# Side-chain recognition between a nanobody and a P-II protein

The starting design was a nanobody directed at nitrogen regulatory protein P-II from Fusobacteriaceae.

Target sequence: MEEYKLLRIICDSSLEDELVGILAGEGIEEYTIFPSLKGSWEKTKKHLDNHVWPGTDSIIFTVLEKNRCEKIIEKFKMKKESMDYYITFKILVTSVDLYLK

Starting nanobody: QVQLQESGGGLVQAGDSLRLSCAASGRTSSIVIMGWFRQAPGKEREFVAGIRSKHGITHYADFVKGRFTISRDNVKNTVYLQMNSLKPEDTAVYYCAARALEYIGGKLSLRDYWGQGTQVTVSS

The two are predicted to dock like this:
């Protein structure tokens, strides 16, 4: 029985294309993006000047087989280490009990 | 770096239209959103409209109420603001702005770039 993980990425909207590029580099082309959301992740607001662009947060949402999810998480960990700490980039993974494709 | 050059401002009558242009040059591939802010004398600079570099997703401030339209020519790296039904309250310096995702000191960082501004004056 295949084990599936639900991957949610909460990020600054400016990161969307960068993170989608990482997914594509691993052959992941199926996902949903909730773009231009209001969010309150304190670090970004405290660091950047208050000339605020609307729609500062996005959520990238996909379901992956466990092994594939583990590979993409390692790539996202490396990416997170290469960026300024104040840029919103949160990675959440939960188990999926049933996935009817 | 990114350089922004505005044009198209001027003096018009209430009800008239103007089209502002902003040409981006330099490392334009790093731009993730371009748009317009404005600042009237004695007021804080405020967001007017923006367009994402990919997918063409647009954003408008509430006070725009469908009077302004933002668009982008990806070949020319130029963003336009079509301003219709202008009111005296729209009188301001309009600034082109871009947010870029760039490596600075080995870290991926967000940086904002600003044009010098163009005056729009709407008389009664």
């Amino acid at each position: 029985m295949e084990e599936y993980k639900l991957l949610r990425i909460i990020c600054d909207s400016s990161l969307e294309d960068e993170l989608v590029g990482i997914l594509a580099g691993e052959g992941i082309e199926e996902y949903t993006i909730f773009p231009s959301l209001k969010g309150s992740w304190e670090k970004t607001k405290k660091h950047l000047d208050n000339h605020v662009w609307p729609g500062t947060d996005s959520i990238i949402f996909t379901v992956l087989e466990k092994n594939r999810c583990e590979k993409i998480i390692e790539k996202f960990k490396m990416k997170k280490e290469s960026m300024d700490y104040y840029i919103t980039f949160k990675i959440l993974v939960t188990s999926v009990d049933l996935y009817l494709k | 770096q990114v350089q922004l050059q505005e044009s198209g401002g001027g003096l018009v009558q209430a009800g008239d239209s103007l089209r502002l242009s902003c040409a981006a040059s330099g490392r334009t591939s790093s731009i993730v959103i371009m748009g317009w802010f404005r600042q009237a004398p004695g007021k804080e600079r405020e967001f007017v409209a923006g367009i994402r570099s990919k997918h063409g997703i647009t954003h408008y401030a509430d006070f725009v109420k469908g009077r302004f339209t933002i668009s982008r020519d990806n070949v020319k790296n130029t963003v336009y603001l079509q301003m219709n039904s202008l009111k005296p309250e729209d009188t301001a310096v309009y600034y082109c702005a871009a947010r870029a995702l760039e490596y600075i000191g080995g870290k991926l960082s967000l940086r904002d770039y600003w044009g010098q501004g163009t005056q729009v004056t709407v008389s009664s």

Each chain is numbered sequentially, without an antibody numbering scheme. All structures and outcomes here were computed, and none was tested experimentally.

The nanobody's framework, CDR1 and CDR3 enclosed a target loop bearing His51, Trp53 and Pro54. CDR3 also ran along target residues 79 to 87, pairing backbones with Ser82 and Asp84, while CDR1 and CDR2 met the target helix at Ser14 and Asp17.

Each mutant was built from the working design, the best so far, and compared with it. Substituted positions always belong to the nanobody, and substitutions were carried forward only where stated.

## 1. Positions 57, 108 and 112

Threonine in place of Ile57, glutamate in place of Leu108 and methionine in place of Asp112 gave a predicted loss of binding. Glu108 formed a salt bridge with target Lys79 but lay near the like-charged Glu18. Met112 packed on target Trp53, yet the pose shifted, and contacts with target Pro35, Ser14 and Leu15 disappeared.

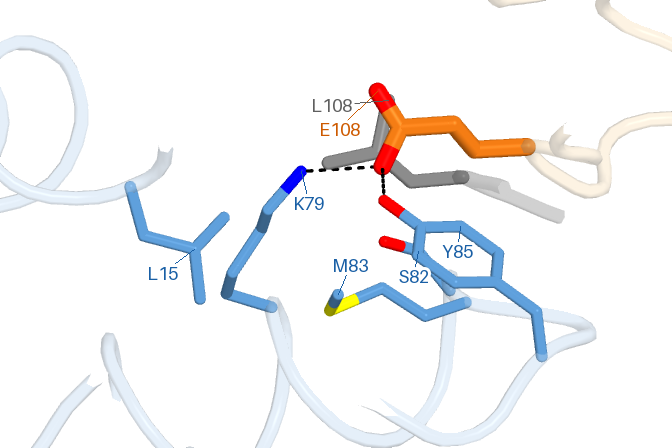
Glutamate in place of Leu108 near target Lys79, Met83 and Tyr85, with the old side chain gray, the new one orange and target residues blue. These views use one predicted model apiece and draw its polar contacts as dashes; the discussion ignores those that don't recur across predictions.

## 2. Positions 32 and 103

The mutant with isoleucine in place of Val32 and tryptophan in place of Tyr103 was predicted to bind less favorably. Ile32 still touched target Ser14. Trp103, lacking tyrosine's hydroxyl, exchanged a hydrogen bond with target Lys79 for packing on Ser82, possibly a poor trade.

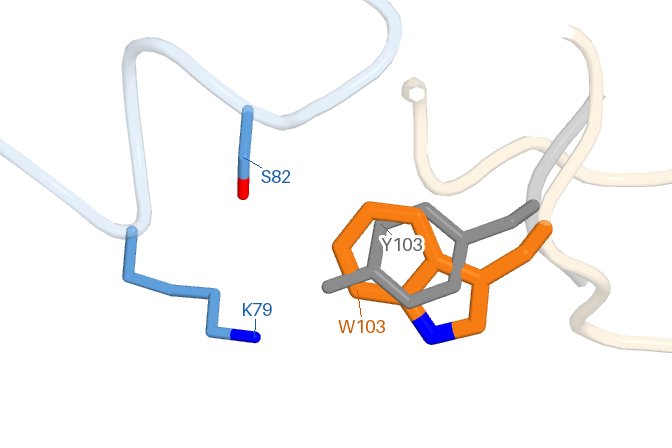
Tryptophan in place of Tyr103, with target Lys79 and Ser82.

## 3. Positions 101 and 112

With asparagine in place of Leu101 and alanine in place of Asp112, modelled engagement was greatly reduced. Asn101 hydrogen-bonded to target Tyr85 and the Ser14 backbone but gave up hydrophobic contact with Leu15, which the polar bonds may not have repaid. Ala112 had no lasting partner.

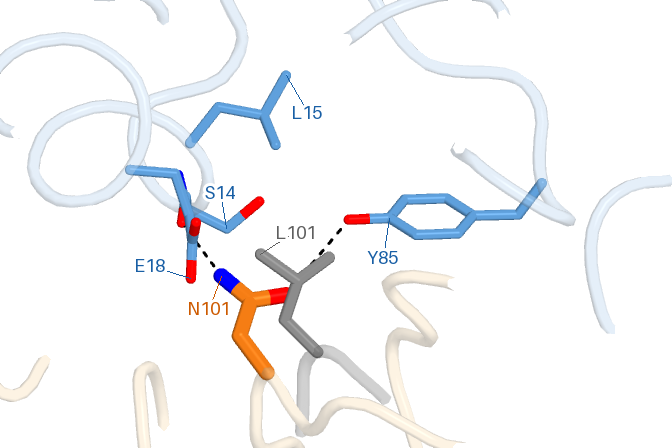
Asparagine in place of Leu101, with target Ser14, Leu15 and Tyr85.

## 4. Positions 33, 54 and 109

The outcome of tryptophan in place of Ile33, arginine in place of Lys54 and tyrosine in place of Ser109 was weaker predicted binding. Trp33 added contacts with target Ser14 and Pro54, and Arg54 paired with Asp17. However, Tyr109 did not keep the hydrogen bond to target Asp84, and framework Phe37 and Arg45 released target His51.

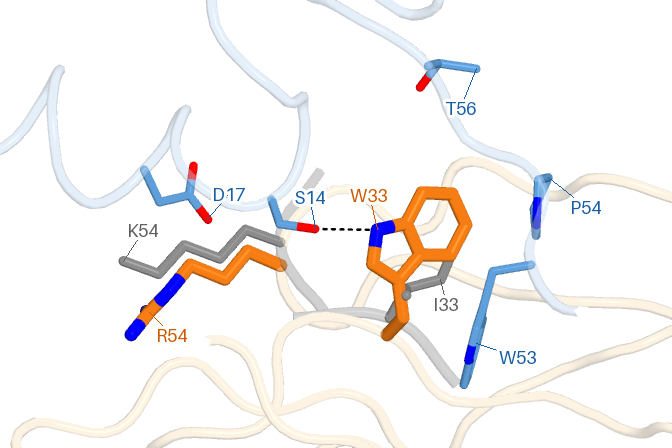
Tryptophan in place of Ile33 and arginine in place of Lys54, with target Ser14, Asp17 and Trp53.

## 5. Positions 32 and 109

With threonine in place of both Val32 and Ser109, the mutant was predicted to bind more favorably. Threonine resembles valine in shape but carries a hydroxyl, and Thr32 added a hydrogen bond to its packing on target Ser14. Thr109 preserved the bond to target Asp84, while nanobody Arg52 gained one to the target's Gly55 backbone. Both substitutions entered the working design.

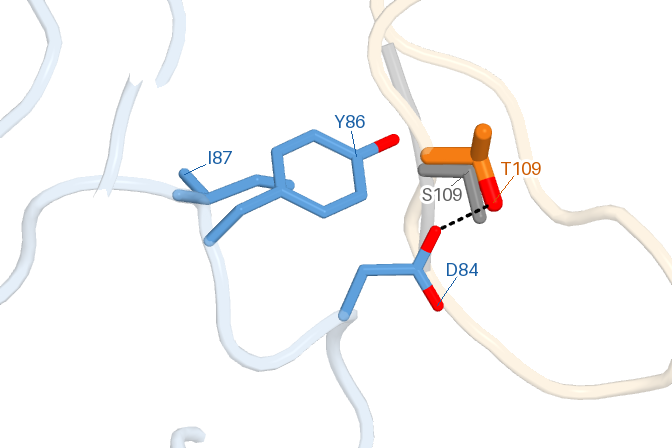
Threonine in place of Ser109, with target Asp84, Tyr86 and Ile87.

## 6. Positions 101 and 107

Tyrosine in place of Leu101 and histidine in place of Lys107 reduced computed engagement. His107 hydrogen-bonded to target Met83 and Asp84 instead of Glu81. Tyr101 only grazed target Ser14 and left Leu15, suggesting that its ring fitted poorly against the helix.

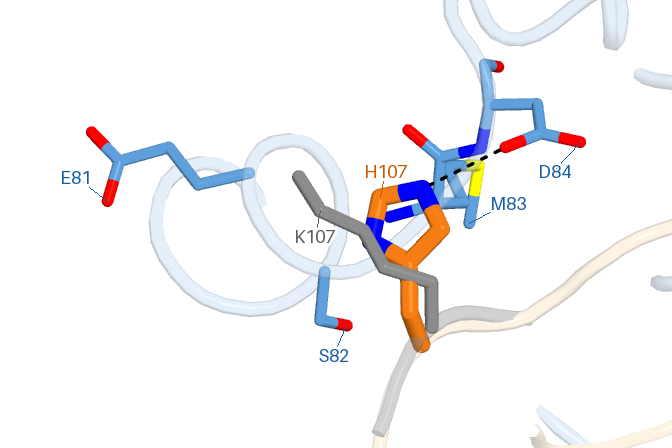
Histidine in place of Lys107, with target Glu81, Met83 and Asp84.

## 7. Positions 99, 107 and 108

Proline in place of Arg99, arginine in place of Lys107 and phenylalanine in place of Leu108 produced a large predicted loss of binding. Pro99 still met target Trp53, Arg107 formed a salt bridge with Asp84, and Phe108 retained the backbone pairing. Hydrogen bonds to target Ser14, Gly55 and Lys79 vanished elsewhere, perhaps because the loops had been disturbed.

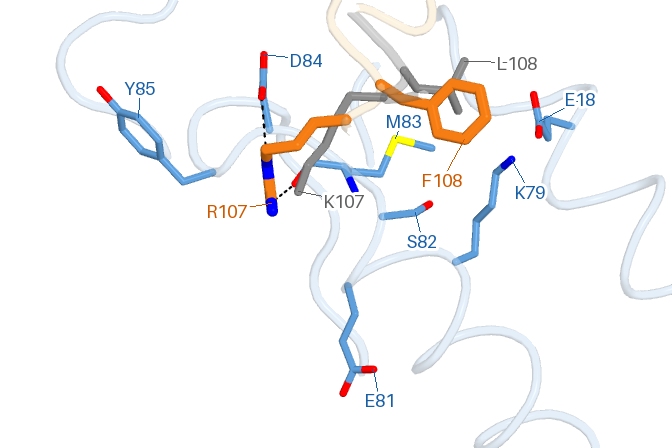
Arginine in place of Lys107 and phenylalanine in place of Leu108, with target Ser82, Met83 and Asp84.

## 8. Positions 54, 110 and 112

The mutant with leucine in place of Lys54, phenylalanine in place of Leu110 and asparagine in place of Asp112 was computed to bind less favorably. Phe110 kept contact with target Ile87, and Asn112 maintained a hydrogen bond to Trp53. Leu54 forfeited a salt bridge with target Asp17 and set a hydrocarbon against acidic residues, a plausible cost.

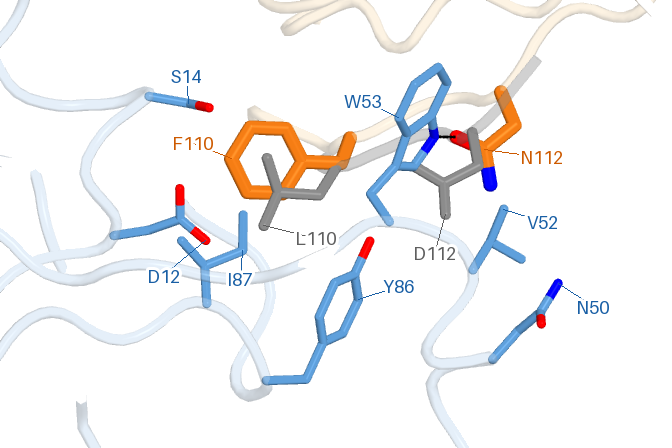
Phenylalanine in place of Leu110 and asparagine in place of Asp112, with target Trp53 and Ile87.

## 9. Positions 32 and 52

With leucine in place of Thr32 and histidine in place of Arg52, predicted engagement fell sharply. Leu32 could pack on target Ser14 but had no hydroxyl to offer it. The shorter His52 lost the bond to the target's Gly55 backbone and found no stable alternative.

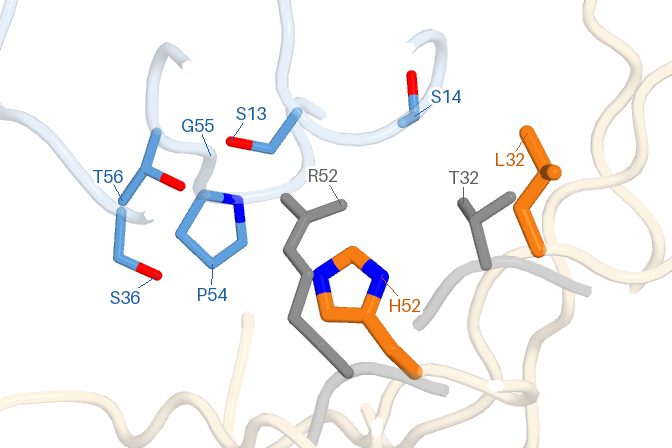
Leucine in place of Thr32 and histidine in place of Arg52, with target Ser14 and Gly55.

## 10. Positions 52, 57 and 110

The outcome of glutamate in place of Arg52, valine in place of Ile57 and phenylalanine in place of Leu110 was a predicted gain in binding. Glu52 hydrogen-bonded to both the side chain and backbone of target Thr56, while nanobody Lys54 and His55 engaged target Glu16. Val57 made only glancing contact, Phe110 rested on target Ile87, and Thr32 lost its hydrogen bond. The new polar network may explain the gain, though no substitution was isolated. All three were carried forward.

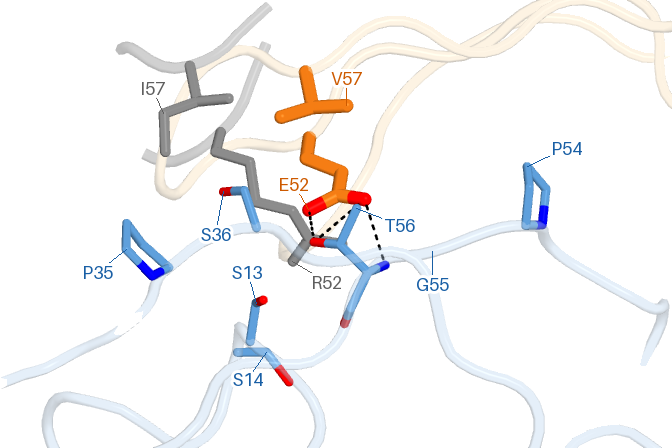
Glutamate in place of Arg52 and valine in place of Ile57, with target Pro35, Ser36 and Thr56.

## 11. Positions 32 and 101

The mutant with tyrosine in place of both Thr32 and Leu101 was predicted to bind far less favorably. Tyr32 spread onto target Ser13, Tyr101 again merely brushed Ser14, and nanobody Phe110 left target Ile87. The paired rings may have crowded this end of the helix.

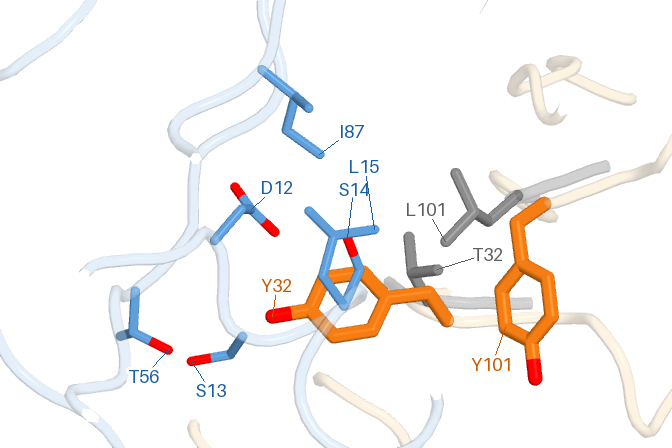
Tyrosine in place of both Thr32 and Leu101, with target Ser13, Ser14 and Ile87.

## 12. Positions 33 and 101

Glutamine in place of Ile33 and phenylalanine in place of Leu101 lowered modelled engagement. Gln33 stayed on target Trp53 and bonded to the Pro54 backbone, while Phe101 reached Leu15 as well as Ser14. These added contacts did not explain the result.

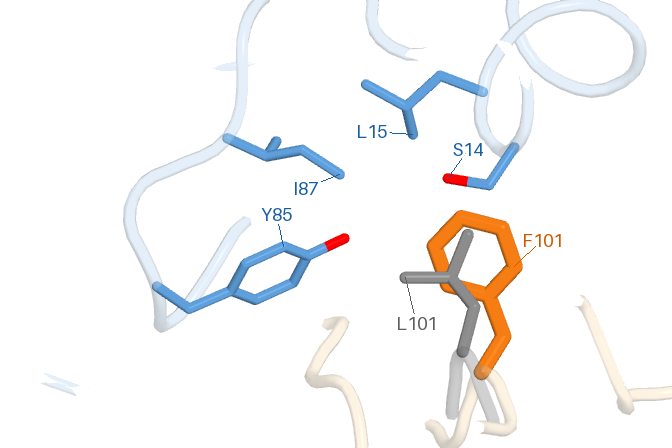
Phenylalanine in place of Leu101, with target Ser14 and Leu15.

## 13. Positions 35 and 109

Leucine in place of Gly35 and glutamate in place of Thr109 led to a predicted loss of binding. Leu35 packed on target Trp53 and Pro54, but nanobody Ile33 and Asp112 lost interactions with Trp53. Glu109 replaced a hydrogen bond to target Asp84 with a probably repulsive meeting of carboxylates.

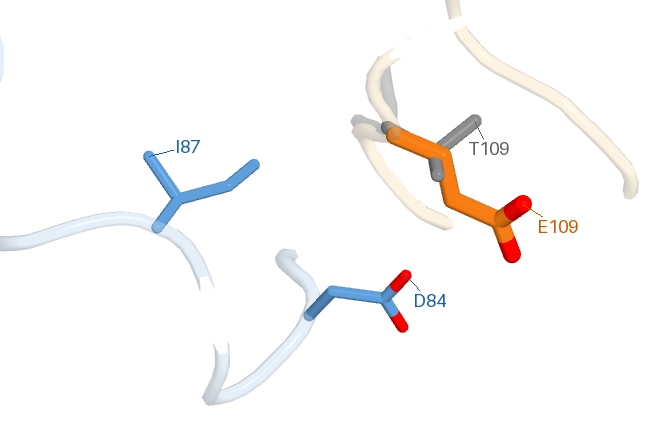
Glutamate in place of Thr109, with target Asp84 and Ile87.

## 14. Positions 99, 108 and 110

The mutant with isoleucine in place of both Arg99 and Leu108, and tyrosine in place of Phe110, was expected from simulations to bind less favorably. Ile99 added packing on target Leu48, and Tyr110 bonded to Ser14. Ile108 kept the backbone pairing but moved from target Met83 to Lys79, and nanobody Asp112 lost its bond to target Trp53. Either loss might have contributed.

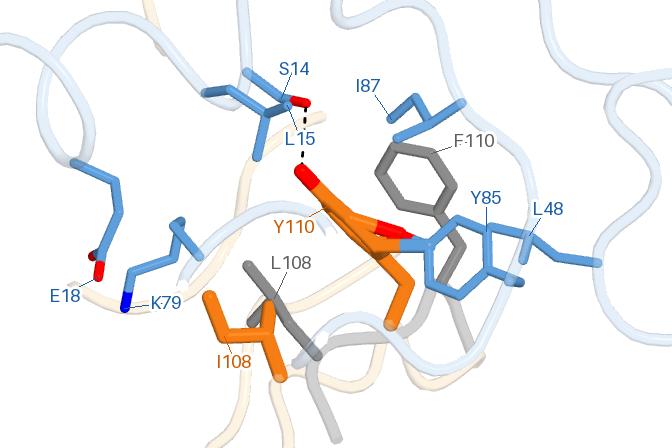
Isoleucine in place of Leu108 and tyrosine in place of Phe110, with target Ser14, Lys79 and Ile87.

## 15. Positions 52 and 55

With histidine in place of Glu52 and leucine in place of His55, computed engagement was much reduced. His52 abandoned target Thr56 for Ser13 and Glu16. Leu55 packed on target Glu16 and Val20, but the hydrogen bond to Glu16 was gone, as was the salt bridge from nanobody Lys54. Dismantling this network was the likely cost.

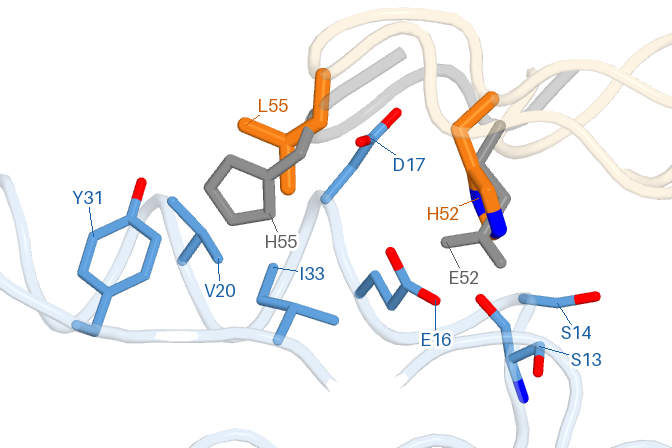
Histidine in place of Glu52 and leucine in place of His55 near target Ser13, Glu16 and Val20, with the old binder laid onto the new pose.

## 16. Positions 99, 106 and 109

The outcome of tyrosine in place of Arg99, threonine in place of Gly106 and tryptophan in place of Thr109 was weaker predicted binding. Tyr99 and Thr106 sat much as their predecessors had, against target Trp53 and at the edge of Ser82. Trp109 lost the bond to target Asp84, consistent with a preference for a small hydroxyl-bearing side chain.

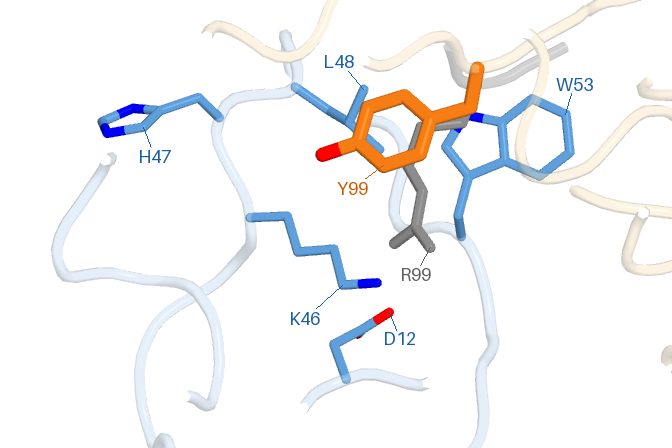
Tyrosine in place of Arg99, with target Leu48 and Trp53.

## 17. Positions 109 and 112

The mutant with serine in place of Thr109 and glutamate in place of Asp112 was computed to bind more favorably. The restored Ser109 still bonded to target Asp84. Glu112, a methylene longer than aspartate, kept its hold on target Trp53 and also hydrogen-bonded to the side chain and backbone of His51. That reach plausibly helped, although it was not tested alone. Both substitutions joined the working design.

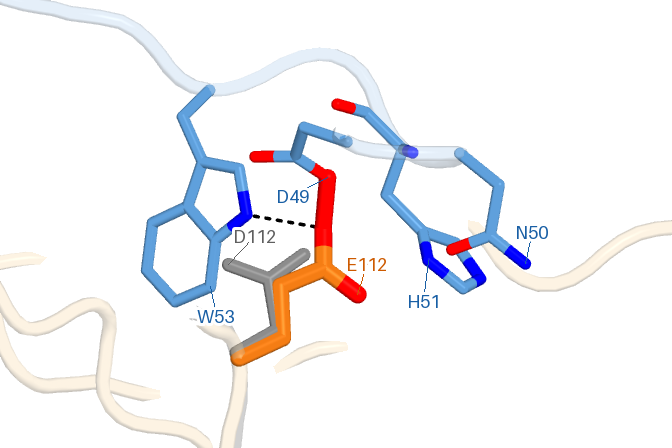
Glutamate in place of Asp112, with target His51 and Trp53.

## 18. Positions 101 and 103

Isoleucine in place of Leu101 and serine in place of Tyr103 greatly reduced predicted engagement. Ile101 remained on target Ser14, but Ser103 lost the bond to target Lys79, apparently too short to deliver its hydroxyl. Nanobody Glu112 also released the target's His51 backbone.

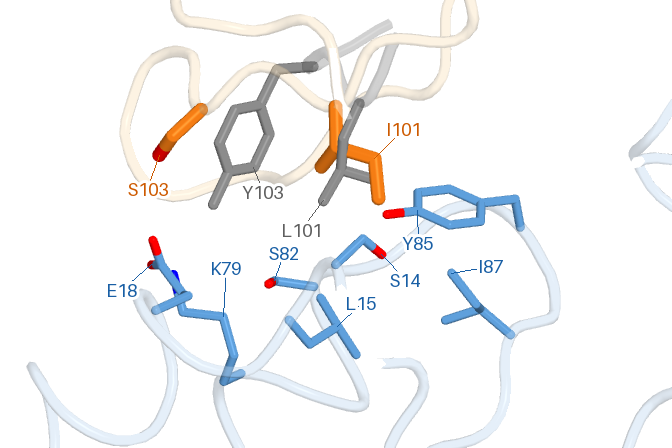
Isoleucine in place of Leu101 and serine in place of Tyr103, with target Ser14 and Lys79.

## The final design and the target's preferences

Mutant 17 was the best overall, with a confidently modelled interface and far better predicted binding than the start. It differed from the start by Thr32, Glu52, Val57, Phe110 and Glu112.

Final nanobody: QVQLQESGGGLVQAGDSLRLSCAASGRTSSITIMGWFRQAPGKEREFVAGIESKHGVTHYADFVKGRFTISRDNVKNTVYLQMNSLKPEDTAVYYCAARALEYIGGKLSFREYWGQGTQVTVSS

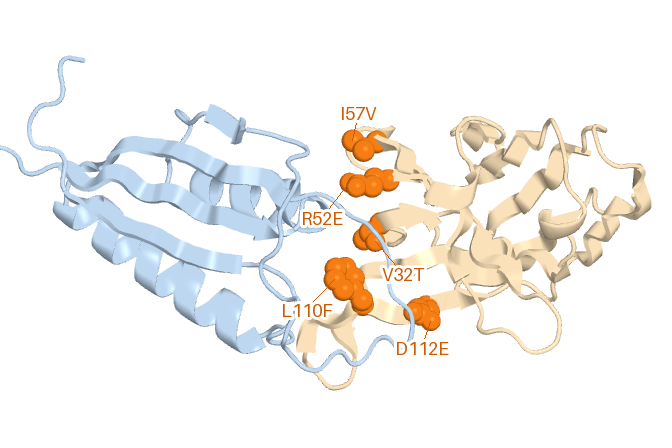
The final complex, with the target pale blue, the nanobody pale orange and side chains that differ from the start as orange spheres.

Because substitutions always came in groups, individual preferences remain inferences. Around target His51, Trp53 and Pro54, the predictions favored packing by nanobody Ile33, Phe37, Phe47 and Trp114, with glutamate at 112 supplying hydrogen bonds. In CDR2 they favored glutamate at 52 for target Thr56, and lysine at 54 and histidine at 55 for the acidic patch of Glu16 and Asp17.

Along target residues 79 to 87, they favored tyrosine at 103 to reach Lys79, leucine at 108 over Met83 with its backbone pairing intact, and serine or threonine at 109 for Asp84. Phenylalanine at 110 was accommodated on target Ile87. Beside target Ser14, they favored a compact threonine at 32 and leucine at 101, where every replacement belonged to a poorer mutant.

The predictions disfavored bulk at 32, acidic or aromatic side chains at 109, leucine against the acidic patch, and new contacts gained by surrendering that polar network.